Designing a minibinder for bacterial ribosomal protein uS8

The target is the bacterial small ribosomal subunit protein uS8: MMVKDPISNFIVKLLNAGKAGKPTVLMSYSKHVAAIAEVLQKEGFLASVERKGKKPAKHLEVVIAFNEQKQSKINGVDRISKPSRRVYEQSKHLHPVMNGLGRLILSTPRGIMTDRTARKERVGGELLFKIW

The starting design is a 70-residue minibinder: MEELIKKYKFTPEKRKLFYKFKKDLVKLKKAGGSLKDIMKVGKKYQKEAYKLMDNDQIYAFYDMGLEAIQ

Backbone model:
Amino acid sequence: MMVKDPISNFIVKLLNAGKAGKPTVLMSYSKHVAAIAEVLQKEGFLASVERKGKKPAKHLEVVIAFNEQKQSKINGVDRISKPSRRVYEQSKHLHPVMNGLGRLILSTPRGIMTDRTARKERVGGELLFKIW
Amino acid sequence: MEELIKKYKFTPEKRKLFYKFKKDLVKLKKAGGSLKDIMKVGKKYQKEAYKLMDNDQIYAFYDMGLEAIQ
């Protein structure tokens, strides 16, 4: 891809590592990806999120959550808004992802949040990706 | 059911649909159904739920149904 998309790189790495049974994913640190990872941990897709290393070589270490059958809690991802084509939506127009089994992750003026939080706070934003 | 009536003002028709959805989910859980099976049950009710309900009610419909099998 000619256009950089750190979010796509992150969520694809999570999906692929989960499919391979590899719980730990290392990323170059960025505040934006770290904020996304924290929301994914809060929602139960990631078991932990840790910042490691010193400037300028900071890393983000995330651990994928697995169920009792040793299967990744991340079953799929779908990138919505891309650098080449941004997608925005009002909170009142959001619909459940995978009939409630998944989450939509948004970037809003109040930060990175799920569709559930965005509807509760009545804020819209950029539709980053769906995860389930 | 009380929350759906009070907070989300589910009419009798909406409550009947939710009861059918919940019953199917509980039956599936007892049978050891997979995530894909749960998604199929959700899809079965999607068209009718979206026809009868606003977005707040649709979120409550699915969230409370899934909560019942956790």

All the structures and all the shifts in binding described here are computed predictions, not measurements.

1. What happens if the binder takes Asn55Glu? Asn55, on its fourth helix, hydrogen-bonds to the target's His95 and to the backbone of Lys92 and Leu94. The change is predicted to impair binding severely, and no reliable pose emerges. A longer, negative side chain that cannot donate hydrogen bonds probably sits badly near backbone carbonyls. The starting design remains the current lead.

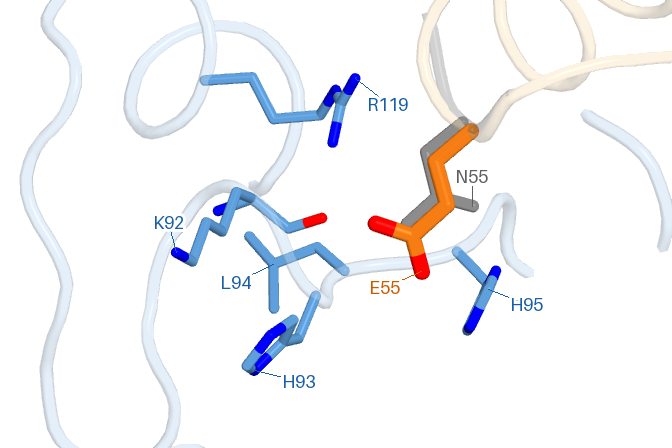
Asn55Glu, laid onto the earlier pose near the target's Lys92, Leu94 and His95, with the old side chain gray, the new one orange and target residues blue. These views use one predicted model apiece and draw its polar contacts as dashes; the text follows the consensus of the predictions, so the two can differ.

2. How does the binder fare with Met39Ser, Tyr50Phe, Asp56Ser and Tyr62Met together? Met39 lies against the target's Met98 and Leu101, Tyr50 against His95 and Tyr62 against Asn99, while Asp56 forms a salt bridge with Arg119. The modelled interaction gets much weaker, leaving the binder's placement uncertain. Losing both nonpolar surface and a charge pair could explain this, though no single change can be blamed.

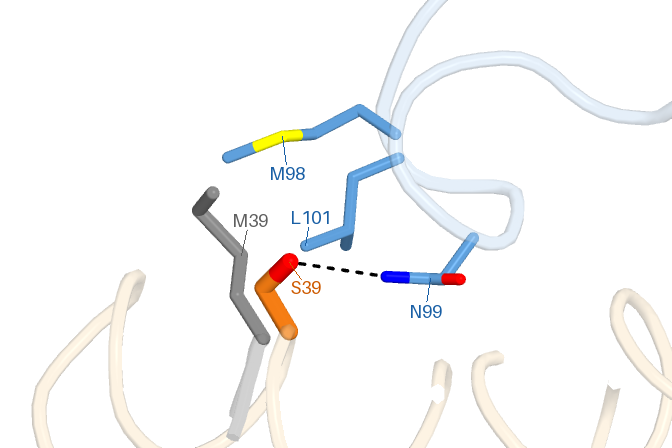
Met39Ser beside the target's Met98, Asn99 and Leu101.

3. What does Leu66Asp do? The binder's Leu66, on the fourth helix, rests on the target's Gly100 and Leu101. This change is predicted to destabilize the complex greatly, and no trustworthy pose is found. Aspartate is short and charged, so covering this nonpolar patch would likely cost it its surrounding water with little in return.

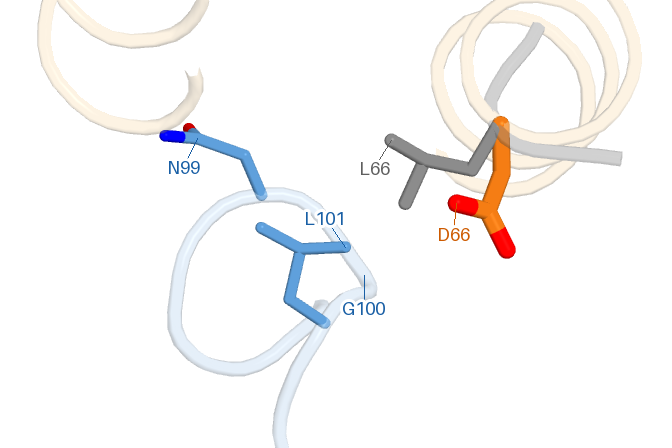
Leu66Asp beside the target's Asn99, Gly100 and Leu101.

4. And what of Leu66Tyr, at that same contact with the target's Gly100 and Leu101? The modelled interaction gets stronger, and this design becomes the current lead. Tyrosine keeps both contacts and adds a hydrogen bond to the backbone of the target's Asn99, although the binder's Leu35 loses touch with Leu101. The ring plausibly preserves the nonpolar cover while the hydroxyl finds a polar partner.

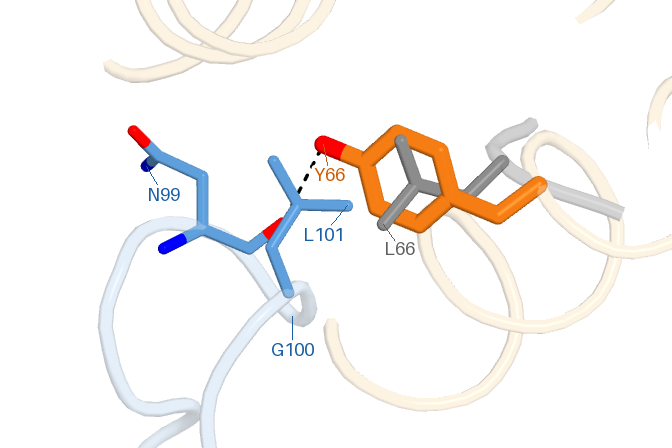
Leu66Tyr with the target's Asn99, Gly100 and Leu101.

5. What follows from Tyr59Trp? On the binder's fourth helix, Tyr59 nestles among the target's Leu94, His95, Pro96, Asp115, Arg116 and Arg119, hydrogen-bonding to Asp115 and the His95 backbone. The variant is inferior by the score, so tyrosine stays. Tryptophan touches the same residues but trades those hydrogen bonds for one to the Leu94 backbone. This pocket seems to reward tyrosine's well-placed hydroxyl more than a larger ring.

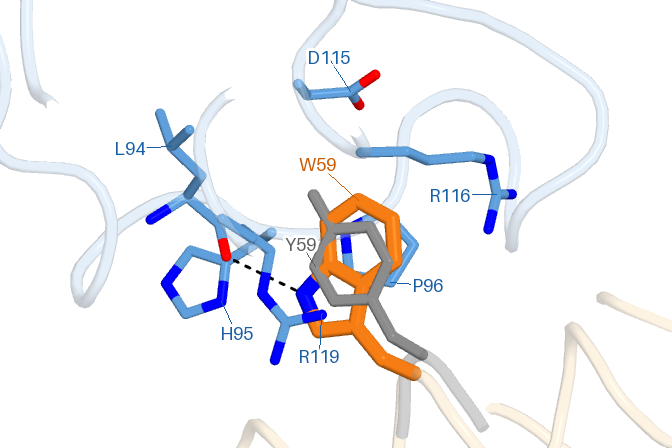
Tyr59Trp among the target's Leu94, His95, Pro96, Asp115, Arg116 and Arg119.

6. How does Met39His affect the complex? Met39, on the binder's third helix, contacts the target's Met98 and Leu101. The change is predicted to improve binding and joins Tyr66 in the current lead. Histidine keeps both neighbours and also touches and hydrogen-bonds to the target's Asn99. Elsewhere on the binder, Leu35 regains Leu101 and Tyr66 settles against Asn99. A ring with polar nitrogens probably suits this border between greasy side chains and an amide.

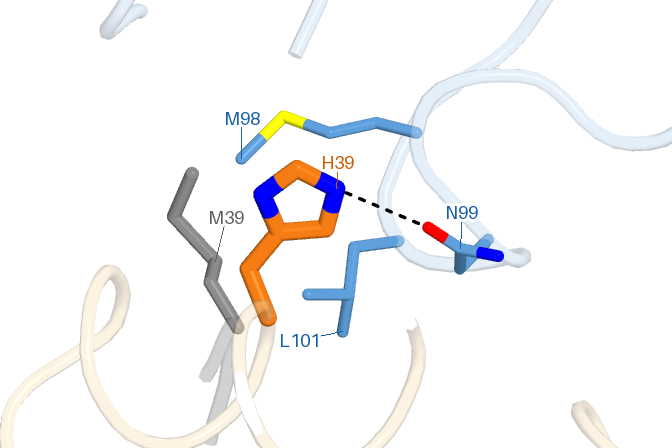
Met39His with the target's Met98, Asn99 and Leu101.

7. What comes of combining Gly42Leu, Tyr59Ser, Asp63Ser and Tyr66Arg? The binder's Gly42 only grazes the target's Asn99, Tyr59 fills the pocket by Asp115, Asp63 pairs with Arg116, and Tyr66 covers Asn99 through Leu101. The set is predicted to be very harmful, and the model cannot place the binder with confidence. Emptying the pocket and removing a salt bridge beside the target's arginines are plausible causes, but this round cannot separate the changes.

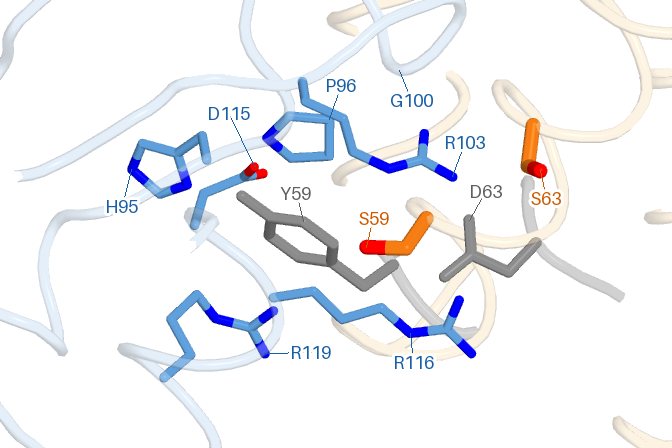
Tyr59Ser and Asp63Ser near the target's His95, Pro96, Asp115, Arg116 and Arg119.

8. Where do Lys6Glu, Phe21Tyr, Asn55Val and Tyr66Leu take the design? Lys6 and Phe21, on the binder's first and second helices, have no lasting target contact. Asn55 hydrogen-bonds to the target's Lys92, Leu94 and His95, and Tyr66 spans Asn99 through Leu101. Together the changes are predicted to stabilize the complex, and all four enter the current lead. Glu6 still makes no steady contact, Tyr21 brushes Asn99, Val55 leans on Arg119, and Leu66 covers Gly100 and Leu101. The binder's Tyr50 gains a hydrogen bond to His95, and its Tyr62 replaces Ile58 against Pro96. A subtle reseating may be responsible, but no one change earns the credit. Asn55's hydrogen bonds appear dispensable here, which suggests that glutamate's charge or length was the trouble in round 1.

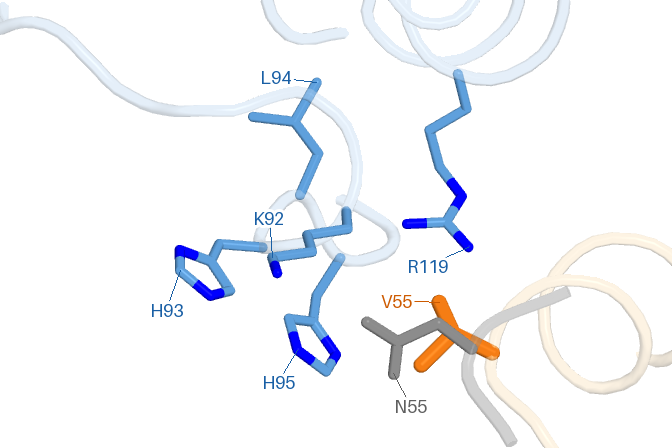
Asn55Val near the target's Lys92, Leu94, His95 and Arg119.

9. What is the effect of Leu66Glu, with the binder's leucine again lying on the target's Gly100 and Leu101? The modelled interaction gets far weaker. Glutamate hardly reaches Gly100 and loses Leu101, and a new contact between the binder's Tyr62 and Gly100 does not compensate. Since aspartate fared similarly, the likely problem is negative charge on a nonpolar patch, whatever the side chain's length.

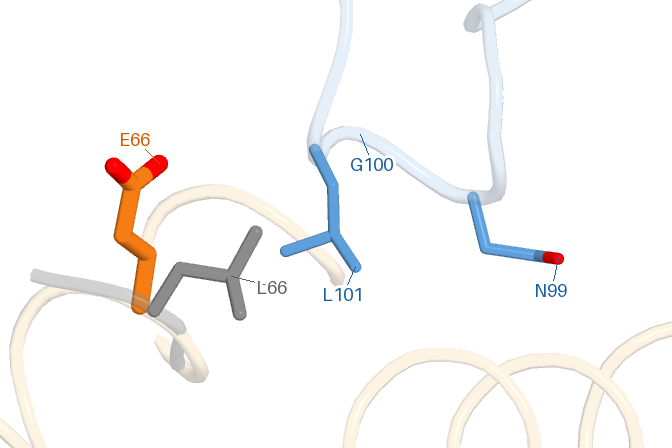
Leu66Glu beside the target's Asn99, Gly100 and Leu101.

10. How do His39Trp, Tyr50Thr, Tyr62Ser and Leu66Gln work as a group? In the binder, His39 touches the target's Met98, Asn99 and Leu101, Tyr50 touches and hydrogen-bonds to His95, Tyr62 lies on Pro96 and bonds to Asn99, and Leu66 covers Gly100 and Leu101. The result is far inferior by the score. Trp39 keeps only Met98, Thr50 scarcely meets His95, and the binder's Ile38 loses Leu101. New hydrogen bonds do form, including from Ser62, Gln66 and Gln46 to the target's backbone. They apparently cannot replace the lost packing, especially on Leu101.

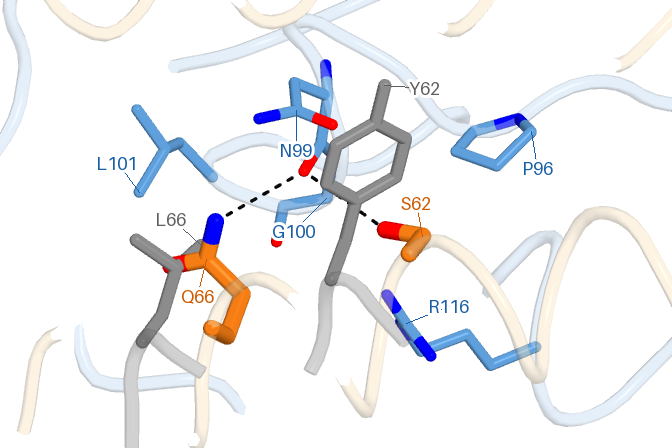
Tyr62Ser and Leu66Gln near the target's Pro96, Asn99, Gly100 and Leu101.

11. What does Tyr62Thr do alone? Tyr62, on the binder's fourth helix, contacts the target's Pro96 and Asn99 and hydrogen-bonds to the latter. The change is predicted to impair binding sharply. Threonine still touches Asn99 but loses the hydrogen bond and Pro96, which the binder's Ile58 picks up, while its His39 slips off Leu101. Threonine has a hydroxyl too, but probably lacks the reach and broad face needed to span this loop.

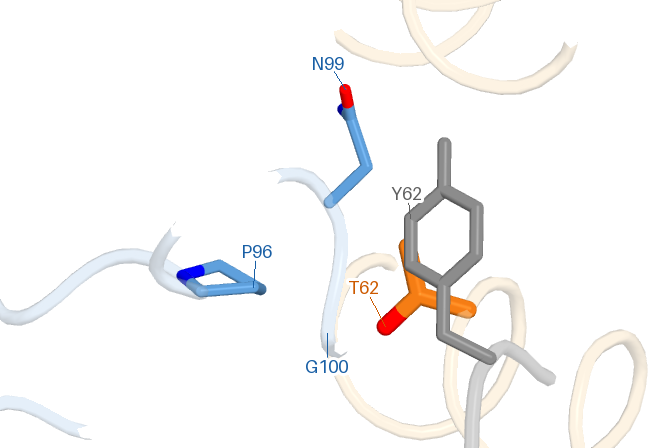
Tyr62Thr with the target's Pro96, Asn99 and Gly100.

12. How about Tyr62Gly, where the binder's ring again lies across the target's Pro96 and Asn99? A large destabilization of the complex is predicted, with no dependable pose. Glycine offers no side chain to the loop and tends to loosen a helix. Taken with threonine, it suggests that the large tyrosine side chain is an important support.

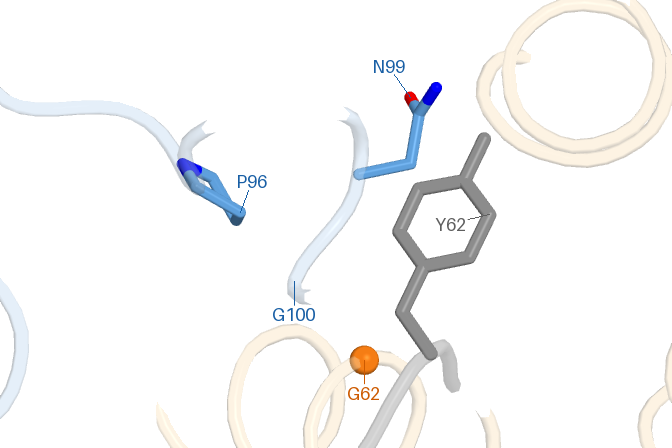
Tyr62Gly with the target's Pro96, Asn99 and Gly100.

13. What happens with Gln46Phe, Tyr50Leu, Tyr62Phe and Leu66Met? The binder's Gln46 and Tyr62 hydrogen-bond to the target's Asn99, Tyr62 also meets Pro96, Tyr50 bonds to His95, and Leu66 sits on Gly100 and Leu101. The modelled interaction weakens greatly, and the pose becomes unreliable. None of the new side chains can make those hydrogen bonds, so the target's polar groups may be left without partners, although the individual costs are unknown.

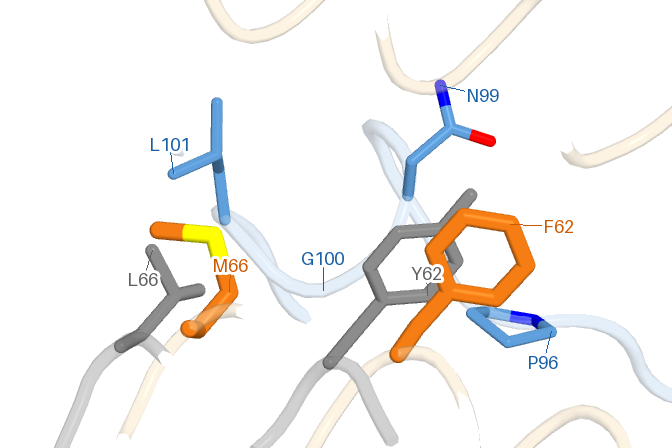
Tyr62Phe and Leu66Met near the target's Pro96, Asn99, Gly100 and Leu101.

14. What do Leu35Pro, Ile38Val, Gln46Leu and Tyr50Leu do, all on the binder's third helix? Leu35 and Ile38 press on the target's Leu101, while Gln46 and Tyr50 hydrogen-bond to Asn99 and His95, respectively. The combination is predicted to be highly harmful and yields no convincing pose. Proline may distort the helix, valine offers less surface, and the leucines remove polar partners. Any of these could contribute.

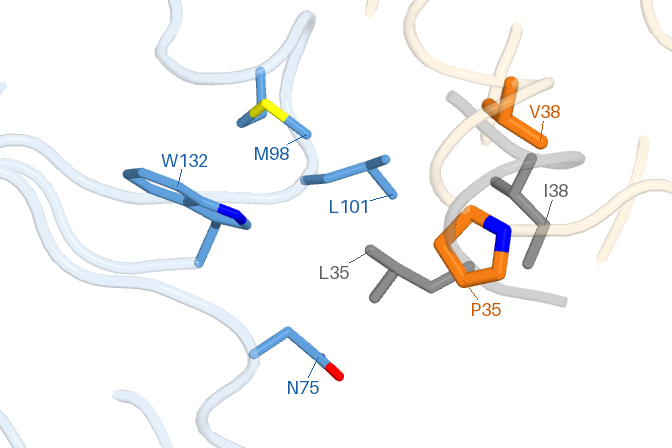
Leu35Pro and Ile38Val near the target's Asn75, Met98, Leu101 and Trp132.

15. What difference does Lys43Gln make? Lys43, on the binder's third helix, only skims the target's Asn99. The change is predicted to be harmless but brings no clear gain, so the current lead keeps lysine. Glutamine makes the same faint contact, suggesting that this position at the rim depends little on a positive charge.

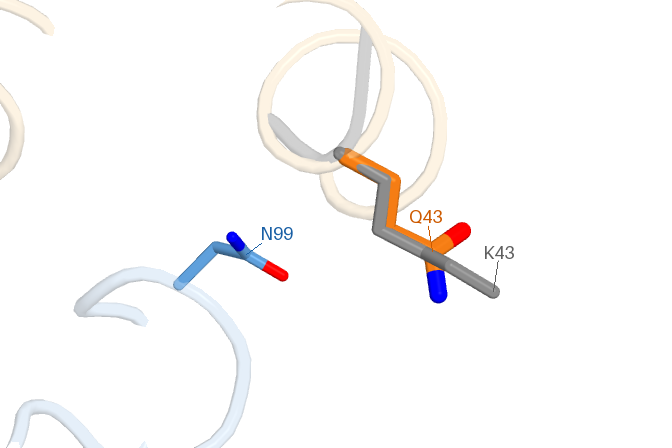
Lys43Gln beside the target's Asn99.

16. How does the design respond to Ile38Ala, His39Met, Val55Ile and Asp63Asn? The binder's Ile38 touches the target's Leu101, His39 contacts Met98 and Leu101 and bonds to Asn99, Val55 rests on Arg119, and Asp63 pairs with Arg116. The variant is much inferior by the score, and its placement is uncertain. Less cover for Leu101, a neutralized salt bridge and the reversal of round 6 are all possible causes, with none isolated.

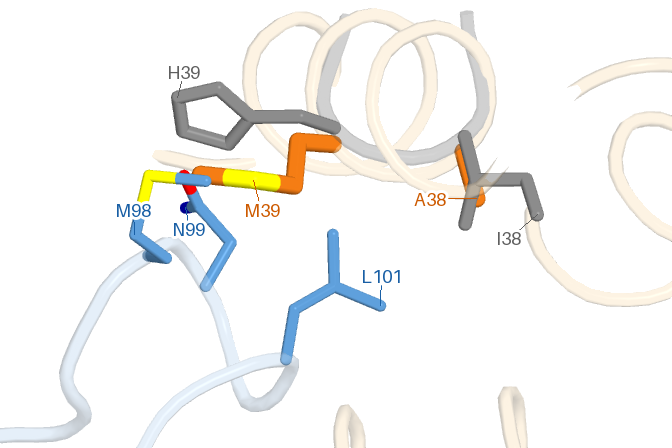
His39Met and Ile38Ala, laid onto the earlier pose beside the target's Met98, Asn99 and Leu101.

The best design overall comes from round 8. It carries Lys6Glu, Phe21Tyr, Met39His and Asn55Val, with position 66 back to leucine, and it is predicted to bind far better than the starting design, through a confidently modelled interface.

Its sequence is: MEELIEKYKFTPEKRKLFYKYKKDLVKLKKAGGSLKDIHKVGKKYQKEAYKLMDVDQIYAFYDMGLEAIQ

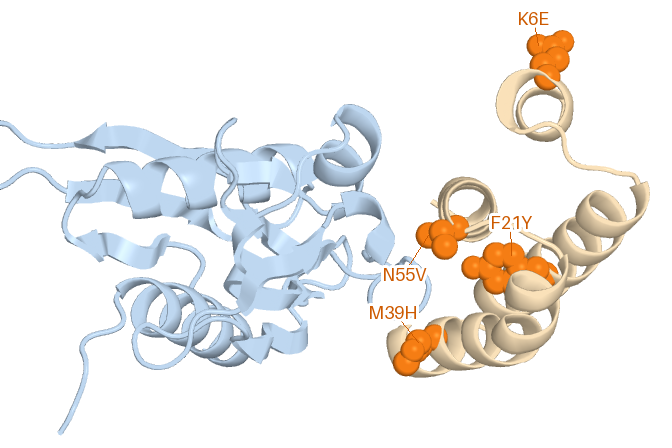
The whole final complex, with the target pale blue, the binder pale orange and the side chains that differ from the start as orange spheres.

What, then, does this target want? The predictions favor a binder whose third and fourth helices cover the target's loop from His95 to Leu101 and reach its helix bearing Asp115, Arg116 and Arg119. They favor tyrosine at binder position 59, bonding to Asp115 and the His95 backbone, and at 62, spanning Pro96 and Asn99. The target's Leu101 is covered by the binder's Leu35, Ile38 and a largely nonpolar residue at 66, either leucine or tyrosine. Histidine at 39 combines packing with a hydrogen bond to Asn99.

The favored design also pairs its Gln46 with the target's Asn99, Tyr50 with His95, Asp56 with Arg119 and Asp63 with Arg116, though these positions were changed only in groups. Valine at 55 likewise arrived in company, while position 43 accepts lysine or glutamine. The predictions argue against glutamate at 55, either acidic residue at 66, tryptophan at 59 and small side chains at 62. Above all, they favor adding hydrogen bonds where the packing beneath them is preserved.